Designing a minibinder for a YceI-like protein

How does a small protein grip a surface where charged side chains lie among hydrophobic ones? Covering nonpolar groups is generally favorable, but stripping water from a charge is costly unless a partner replaces it. This site on a YceI-like domain-containing protein from Lishizhenia poses that problem.

Target sequence: MKKSFLGLIALSAVLFSCSGESKTEGSAEQKEEVKVENCYYSYDATSTEMNWTAYKFIRKAGVSGTFDVINVNGPEKSADLEAMIQKLTFEIPVNSVNSNEASRDHKIDSLFFGVMNNTAQITGRVLALKEDGTADLEVTMNEVTQTVNGKYTLNGETFTFDAEIDVFNWDGQDAINSLNEACKDLHTDVVNGDTESKLWPDVTLSFSTVFKKDCE

Starting binder, 93 residues: GFPPYFNNPAFRKYREFFRRSFQRDGILRQLQELYIRKREAEAAGESPDSPQALADRELARQLIEEYKAFAEEDDEDLFPIDDDEEALLRALE

The two are predicted to dock like this:
């Protein structure tokens, strides 16, 4: 297909094509960059930002937060950032939950995570960074392990991951019911005419970090 | 009644907080009941100046004051009033 039109546009389109493929020099430069062995990457916890959004009320109103402690383990440093990322493991002490409201944090820790099986920590690992721009993470809580597929970007040293999860995939029905029953009045929007409380099992996740790059 | 999780270790860690939280939640429930009653009376075309409506408004005023006291007297900011709660309080004024 491309070759069949090169006869008409080959003199200019190959050099200035819409696909932006002055790729011979780019490829050569990329191969030369791969051969520079004096640059190493390492995880930098100080640049890590993580947000979760949970949803309450029938109208599905968002409540957002983070965790104050996110432990990431893996190679101390690596010349290959993508390979390094795919070896990372993590653990998140659930008592570090932070919704910027201590009362909500105490309820989430004790009434949501506290009724789950062996969930003092959420644990996991990066399984794959895939060619379609998604990543697979393995996540364990409530003694259930699931693969979370989400969208990632890796632009230089900056890694992002975004996903939506359903807590019911970790058998979280009892955790949802426990928290929603205890917060029944807070989860019922009577001003909007609601007569029932609602806590949704959907959680939106957003993660970013900037790896440290050290070149000799 | 209290949920069956009352004996779990994380709940015990926060026991005094939850005792106060349940007290505040009890006030919130009464405020919600007053709001529902106000809306039902309005839908039925009842006078806003009936003896029951006036009594309900005075009770709501007292409960609002008690609810806000948890936030106003809490140096640790454990009991903030969020936007949805403020909407309920304003609707009862």
């Amino acid at each position: 297909m491309k070759k069949s039109f090169l006869g008409l546009i080959a003199l200019s389109a190959v050099l200035f094509s819409c696909s932006g493929e002055s790729k011979t020099e780019g490829s050569a430069e990329q191969k030369e960059e791969v051969k520079v062995e004096n640059c190493y990457y390492s995880y930098d916890a100080t640049s890590t930002e993580m947000n979760w959004t949970a949803y309450k009320f029938i109208r599905k109103a968002g409540v957002s937060g983070t965790f104050d402690v996110i432990n990431v383990n893996g190679p101390e440093k690596s010349a290959d950032l993508e390979a390094m990322i795919q070896k990372l493991t993590f653990e998140i002490p659930v008592n570090s939950v932070n919704s910027n409201e201590a009362s909500r944090d105490h309820k989430i820790d004790s009434l949501f995570f506290g009724v789950m099986n062996n969930t003092a920590q959420i644990t996991g690992r990066v399984l794959a960074l895939k060619e379609d721009g998604t990543a697979d993470l393995e996540v364990t809580m409530n003694e259930v392990t699931q693969t979370v597929n989400g969208k990632y970007t890796l632009n230089g040293e900056t890694f992002t991951f975004d996903a939506e999860i359903d807590v019911f995939n970790w058998d979280g029905q009892d955790a949802i019911n426990s928290l929603n029953e205890a917060c029944k009045d807070l989860h019922t929007d009577v001003v909007n005419g609601d007569t029932e409380s609602k806590l949704w099992p959907d959680v939106t996740l957003s993660f970013s970090t900037v790896f440290k790059k050290d070149c000799e | 009644g209290f949920p069956p999780y009352f004996n779990n270790p994380a709940f015990r860690k926060y026991r005094e907080f939850f005792r106060r939280s349940f007290q505040r939640d009890g006030i919130l429930r009464q405020l919600q009941e007053l709001y529902i009653r106000k809306r039902e009376a309005e839908a039925a075309g009842e006078s806003p100046d009936s003896p029951q409506a006036l009594a309900d408004r005075e009770l709501a005023r007292q409960l609002i004051e008690e609810y806000k006291a948890f936030a106003e007297e809490d140096d640790e900011d454990l009991f903030p009033i969020d936007d949805d709660e403020e909407a309920l309080l304003r609707a009862l004024e």

All structures and outcomes here are computed, and none has been tested at the bench.

At the start, the binder's first helix lies against target residues S103 to L111 and D185 to V191, while binder D82 and D84 form salt bridges with target K56. Each design alters the baseline, meaning the best binder so far. Substitutions are always in the binder, and target residues are marked as such.

Design 1. What is the expected effect of S21→A with A87→V on binding? Result: Little change is expected. Position 21, in the first helix, only grazes target K107 with either side chain. In the third helix, valine rests against target V191, which alanine hardly reaches, but this added hydrophobic contact brings the pair no evident benefit. The starting binder remains the baseline.

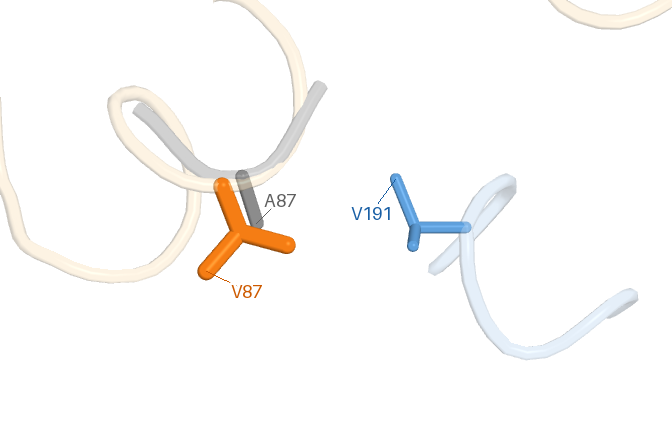
A87→V beside target V191, with the old side chain gray, the new one orange and the target blue. Only one of the repeated predictions is pictured each time, with dashes for its possible hydrogen bonds; the discussion ignores those that don't recur across predictions.

Design 2. Do Y14→N and R29→S make this a weaker binder? Result: Not weaker, just about equivalent in the prediction. In the first helix, asparagine gives up tyrosine's packing against target H106 and D109 and its hydrogen bond to the latter. Serine replaces arginine's salt bridge to target D185 with a hydrogen bond. New contacts elsewhere, including a salt bridge from binder D25 to target K107, may compensate. Neither substitution is kept.

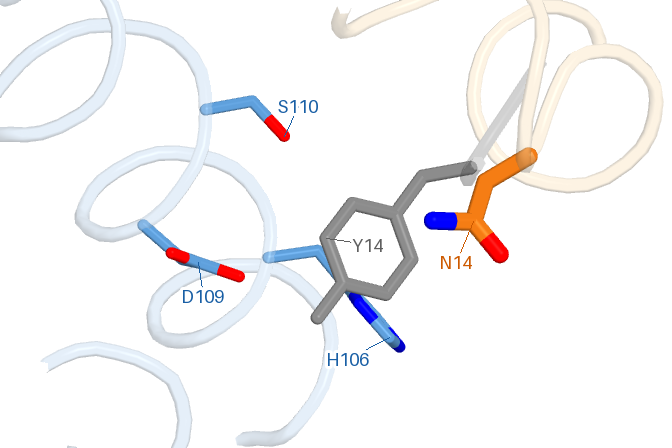
Y14→N with target H106, D109 and S110.

Design 3. Does S21→K with Y35→L reduce affinity for the target? Result: Yes, predicted affinity falls sharply. In the baseline's first helix, Y35 lies against target V190 and V191, and S21 is near target K107. The altered binder cannot be placed reliably, so there are no new contacts to read. Leucine may cover the valines poorly, or the two lysines may repel each other. The baseline stands.

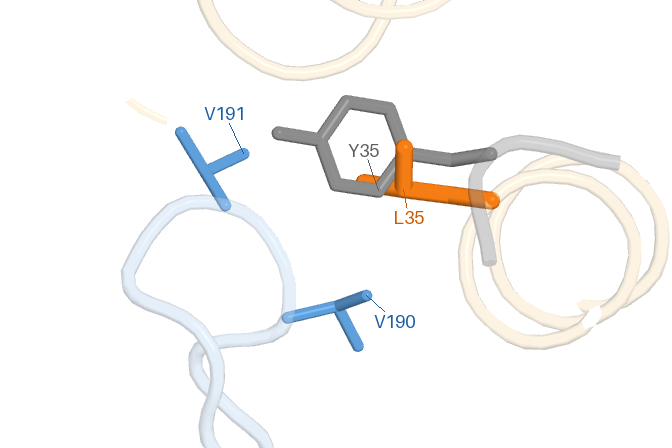
Y35→L with target V190 and V191.

Design 4. Is it true that A10→K leaves binding unaffected? Result: Yes, predicted binding is essentially unaffected. Alanine, early in the first helix, sits against target D109 and S110. Lysine keeps the serine contact and forms a salt bridge with the aspartate, which perhaps only repays the cost of dehydrating and ordering a long side chain. Alanine stays.

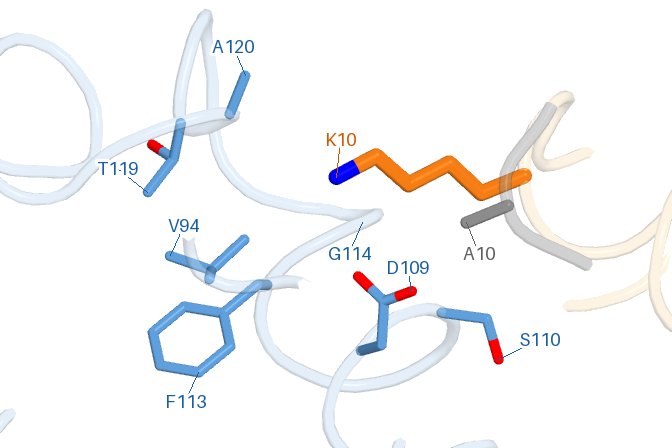
A10→K amid target residues including D109, S110, F113 and G114.

Design 5. What should we expect from I36→V? Result: It is expected to enhance binding. Isoleucine, in the first helix, only brushes target V190, and the smaller valine has no lasting contact. Binder D84 loses a like-charge approach to target D189, while binder D82 gains one to target E101. The contacts do not explain the gain. This becomes the baseline.

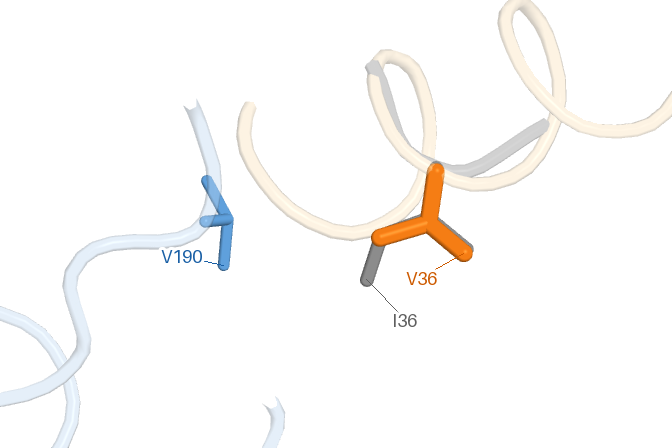
I36→V near target V190.

Design 6. Does L28→Y make the binder weaker? Result: Not weaker; it is predicted to be stronger, in fact. Both side chains press on target D185 and L186 from the first helix, but the broad ring with its polar tip may better suit this partly charged, partly nonpolar patch. Binder D25 also gains a salt bridge to target K107, although binder F11 loses contact with target L111. Y28 joins the baseline.

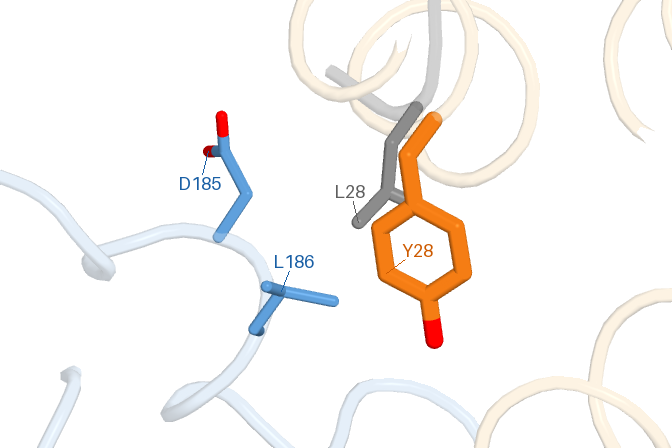
L28→Y with target D185 and L186.

Design 7. Do D77→E and D84→Y reduce affinity? Result: Yes, they reduce the computed affinity. Loop position 77 loses only a marginal contact with target A102. In the third helix, D84 touches target F57 and forms salt bridges with target K56 and R59; tyrosine contacts all three but offers no negative charge. The lost pairing is the likelier cause, though the substitutions come together. Both are dropped.

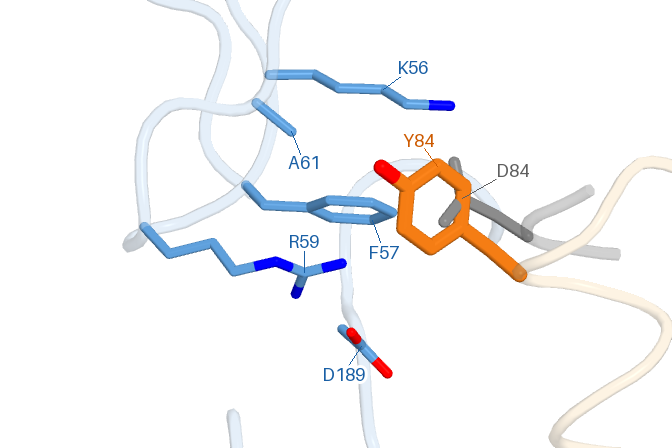
D84→Y with target residues including K56, F57 and R59.

Design 8. Would L78→Y with E85→Q leave binding unaffected? Result: No, predicted binding rises. At loop position 78, backbone hydrogen bonds to target S103 give way to packing against target A102. In the third helix, glutamine removes a charge and touches target L186 more lightly than glutamate. Either the ring's added surface or a neutral neighbor for that leucine could help. Both are carried forward.

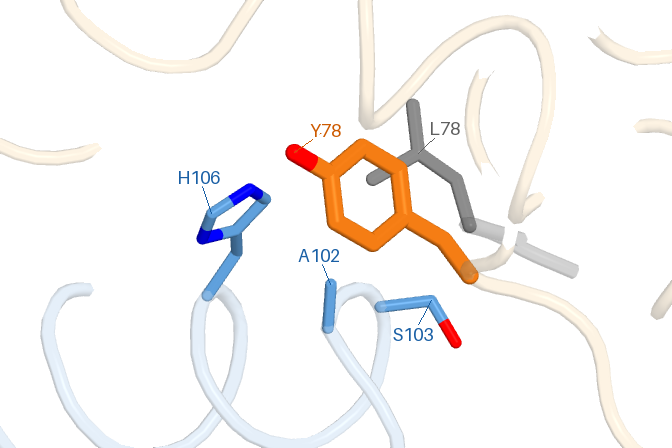
L78→Y with target A102, S103 and H106.

Design 9. What is the expected effect of D77→E alone? Result: It is expected to have no real effect. The longer side chain keeps its charge and just reaches target A102, whereas aspartate has no stable contact. This supports attributing the loss in design 7 to D84→Y, although the baseline has since changed. D77 stays.

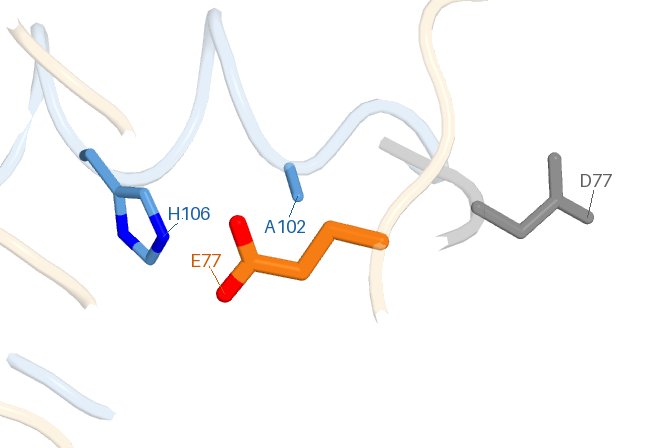
D77→E near target A102 and H106.

Design 10. Is the binder weaker with K13→G and P80→A? Result: No, it is modelled as stronger. Glycine removes a faint contact between the first helix and target D109, while alanine in the loop rests on target E101 as proline does. Binder A10 and F11 regain packing against target D109 and L111, respectively. A freer backbone may settle better, but neither substitution can be credited alone. Both enter the baseline.

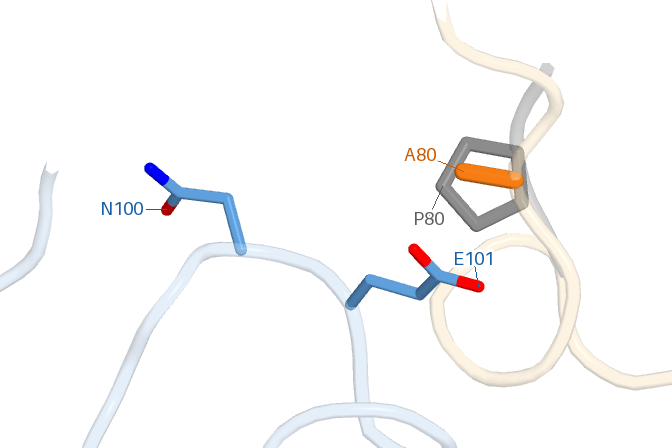
P80→A with target N100 and E101.

Design 11. Does Q62→R with D77→E lower affinity? Result: No, predicted affinity stays about as it is. Position 62, in the second helix, makes no persistent target contact either way. Position 77 now hydrogen-bonds to target A102 backbone to backbone, which either acidic residue can do. The baseline is unchanged.

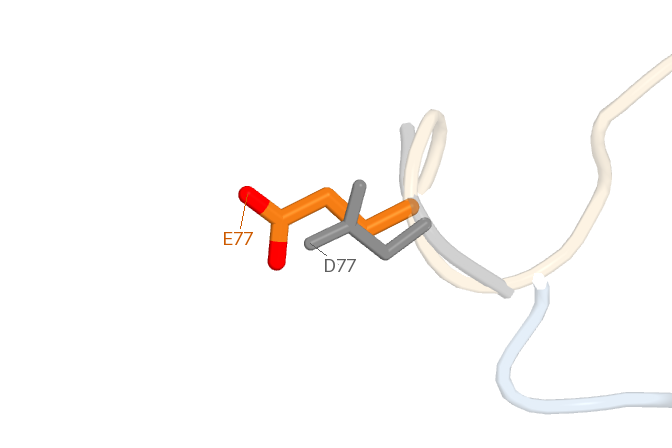
D77→E, with no target residue near enough to draw.

Design 12. Is binding unaffected by Y14→S with Q85→G? Result: No, it is predicted to drop. Serine loses tyrosine's hold on target D109 and scarcely reaches target H106, glycine loses contact with target L186, and binder A10 and F11 lose their packing. Since design 2 tolerates losing Y14, the glycine, which may also loosen the third helix, is a plausible cause, but it is not tested alone. Neither is kept.

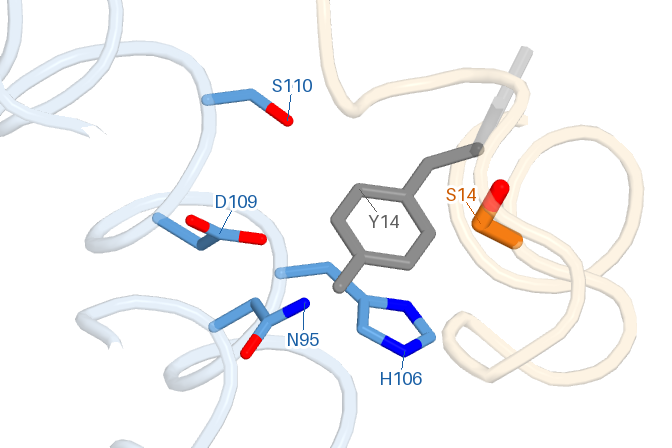
Y14→S with target N95, H106, D109 and S110.

Design 13. What effect should F18→M with Y28→W have? Result: They are expected to diminish binding greatly. F18, in the first helix, nestles among target H106, K107, S110 and L111, whereas methionine only skims the histidine. Binder Y5, N8 and A10 also lose contacts. Tryptophan still meets target D185 and L186, so the missing phenylalanine ring seems the larger problem, though bulk at position 28 may contribute. The baseline holds.

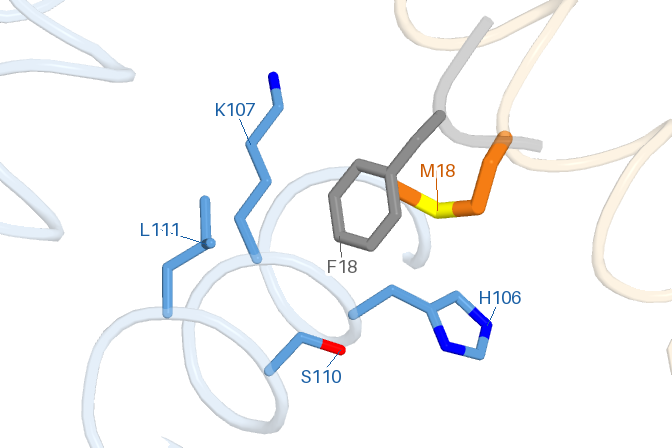
F18→M with target H106, K107, S110 and L111.

Design 14. Do Y28→L and Y78→G make a weaker binder? Result: Yes, a far weaker one is predicted. Leucine still contacts target D185 and L186 but reverses the favorable substitution of design 6. In this baseline, Y78 lies against target A102 and H106 and shares a backbone hydrogen bond with target S103. Glycine keeps only glancing contacts and may leave the loop too mobile. Both probably contribute, and both are discarded.

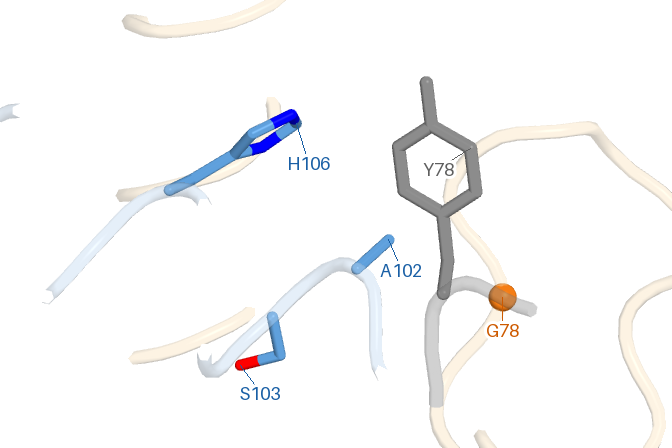
Y78→G with target A102, S103 and H106.

Design 15. Do F17→K and D84→E reduce affinity? Result: No, computed affinity is about the same. In the first helix, lysine gives up phenylalanine's contact with target H106. Glutamate loses the salt bridge to target R59 but still pairs with target K56 and touches target F57, suggesting that either acid can serve here. Neither substitution is adopted.

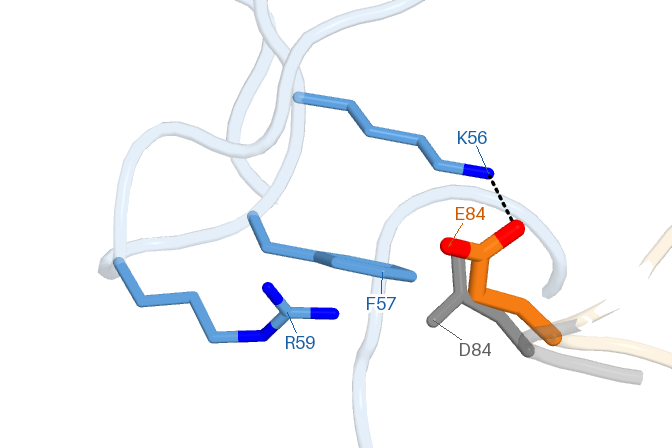
D84→E with target K56, F57 and R59.

The best overall is design 10, which carries K13→G, L28→Y, I36→V, L78→Y, P80→A and E85→Q. It is predicted to bind far better than the start, with a confidently modelled interface.

Final sequence: GFPPYFNNPAFRGYREFFRRSFQRDGIYRQLQELYVRKREAEAAGESPDSPQALADRELARQLIEEYKAFAEEDDEDYFAIDDDQEALLRALE

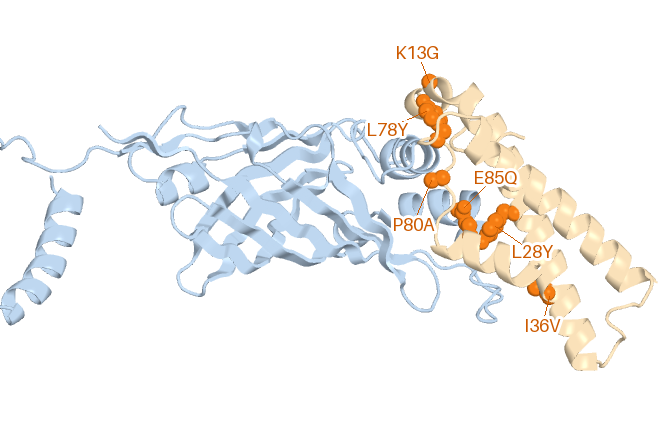
The final complex, with the target pale blue, the binder pale orange and side chains that differ from the start as orange spheres.

So what does this target want? The predictions favor aromatic side chains at several binder positions: F18 against target H106, K107, S110 and L111, Y28 against target D185 and L186, Y35 against target V190 and V191, and Y78 against target A102 and H106. Of these, only Y28 is supported by a single substitution. They also favor an acid at binder position 84, facing target K56 and R59, and valine at 36, for reasons the contacts leave unclear. Binder Q85, G13 and A80 are favored as parts of pairs.

The predictions argue against combinations that strip away those rings, remove the charge at 84, or put serine at 14 together with glycine at 85. Not every contact carries weight: the rings at binder positions 14 and 17 can each be lost in some settings, and an extra salt bridge from position 10 brings no clear predicted gain.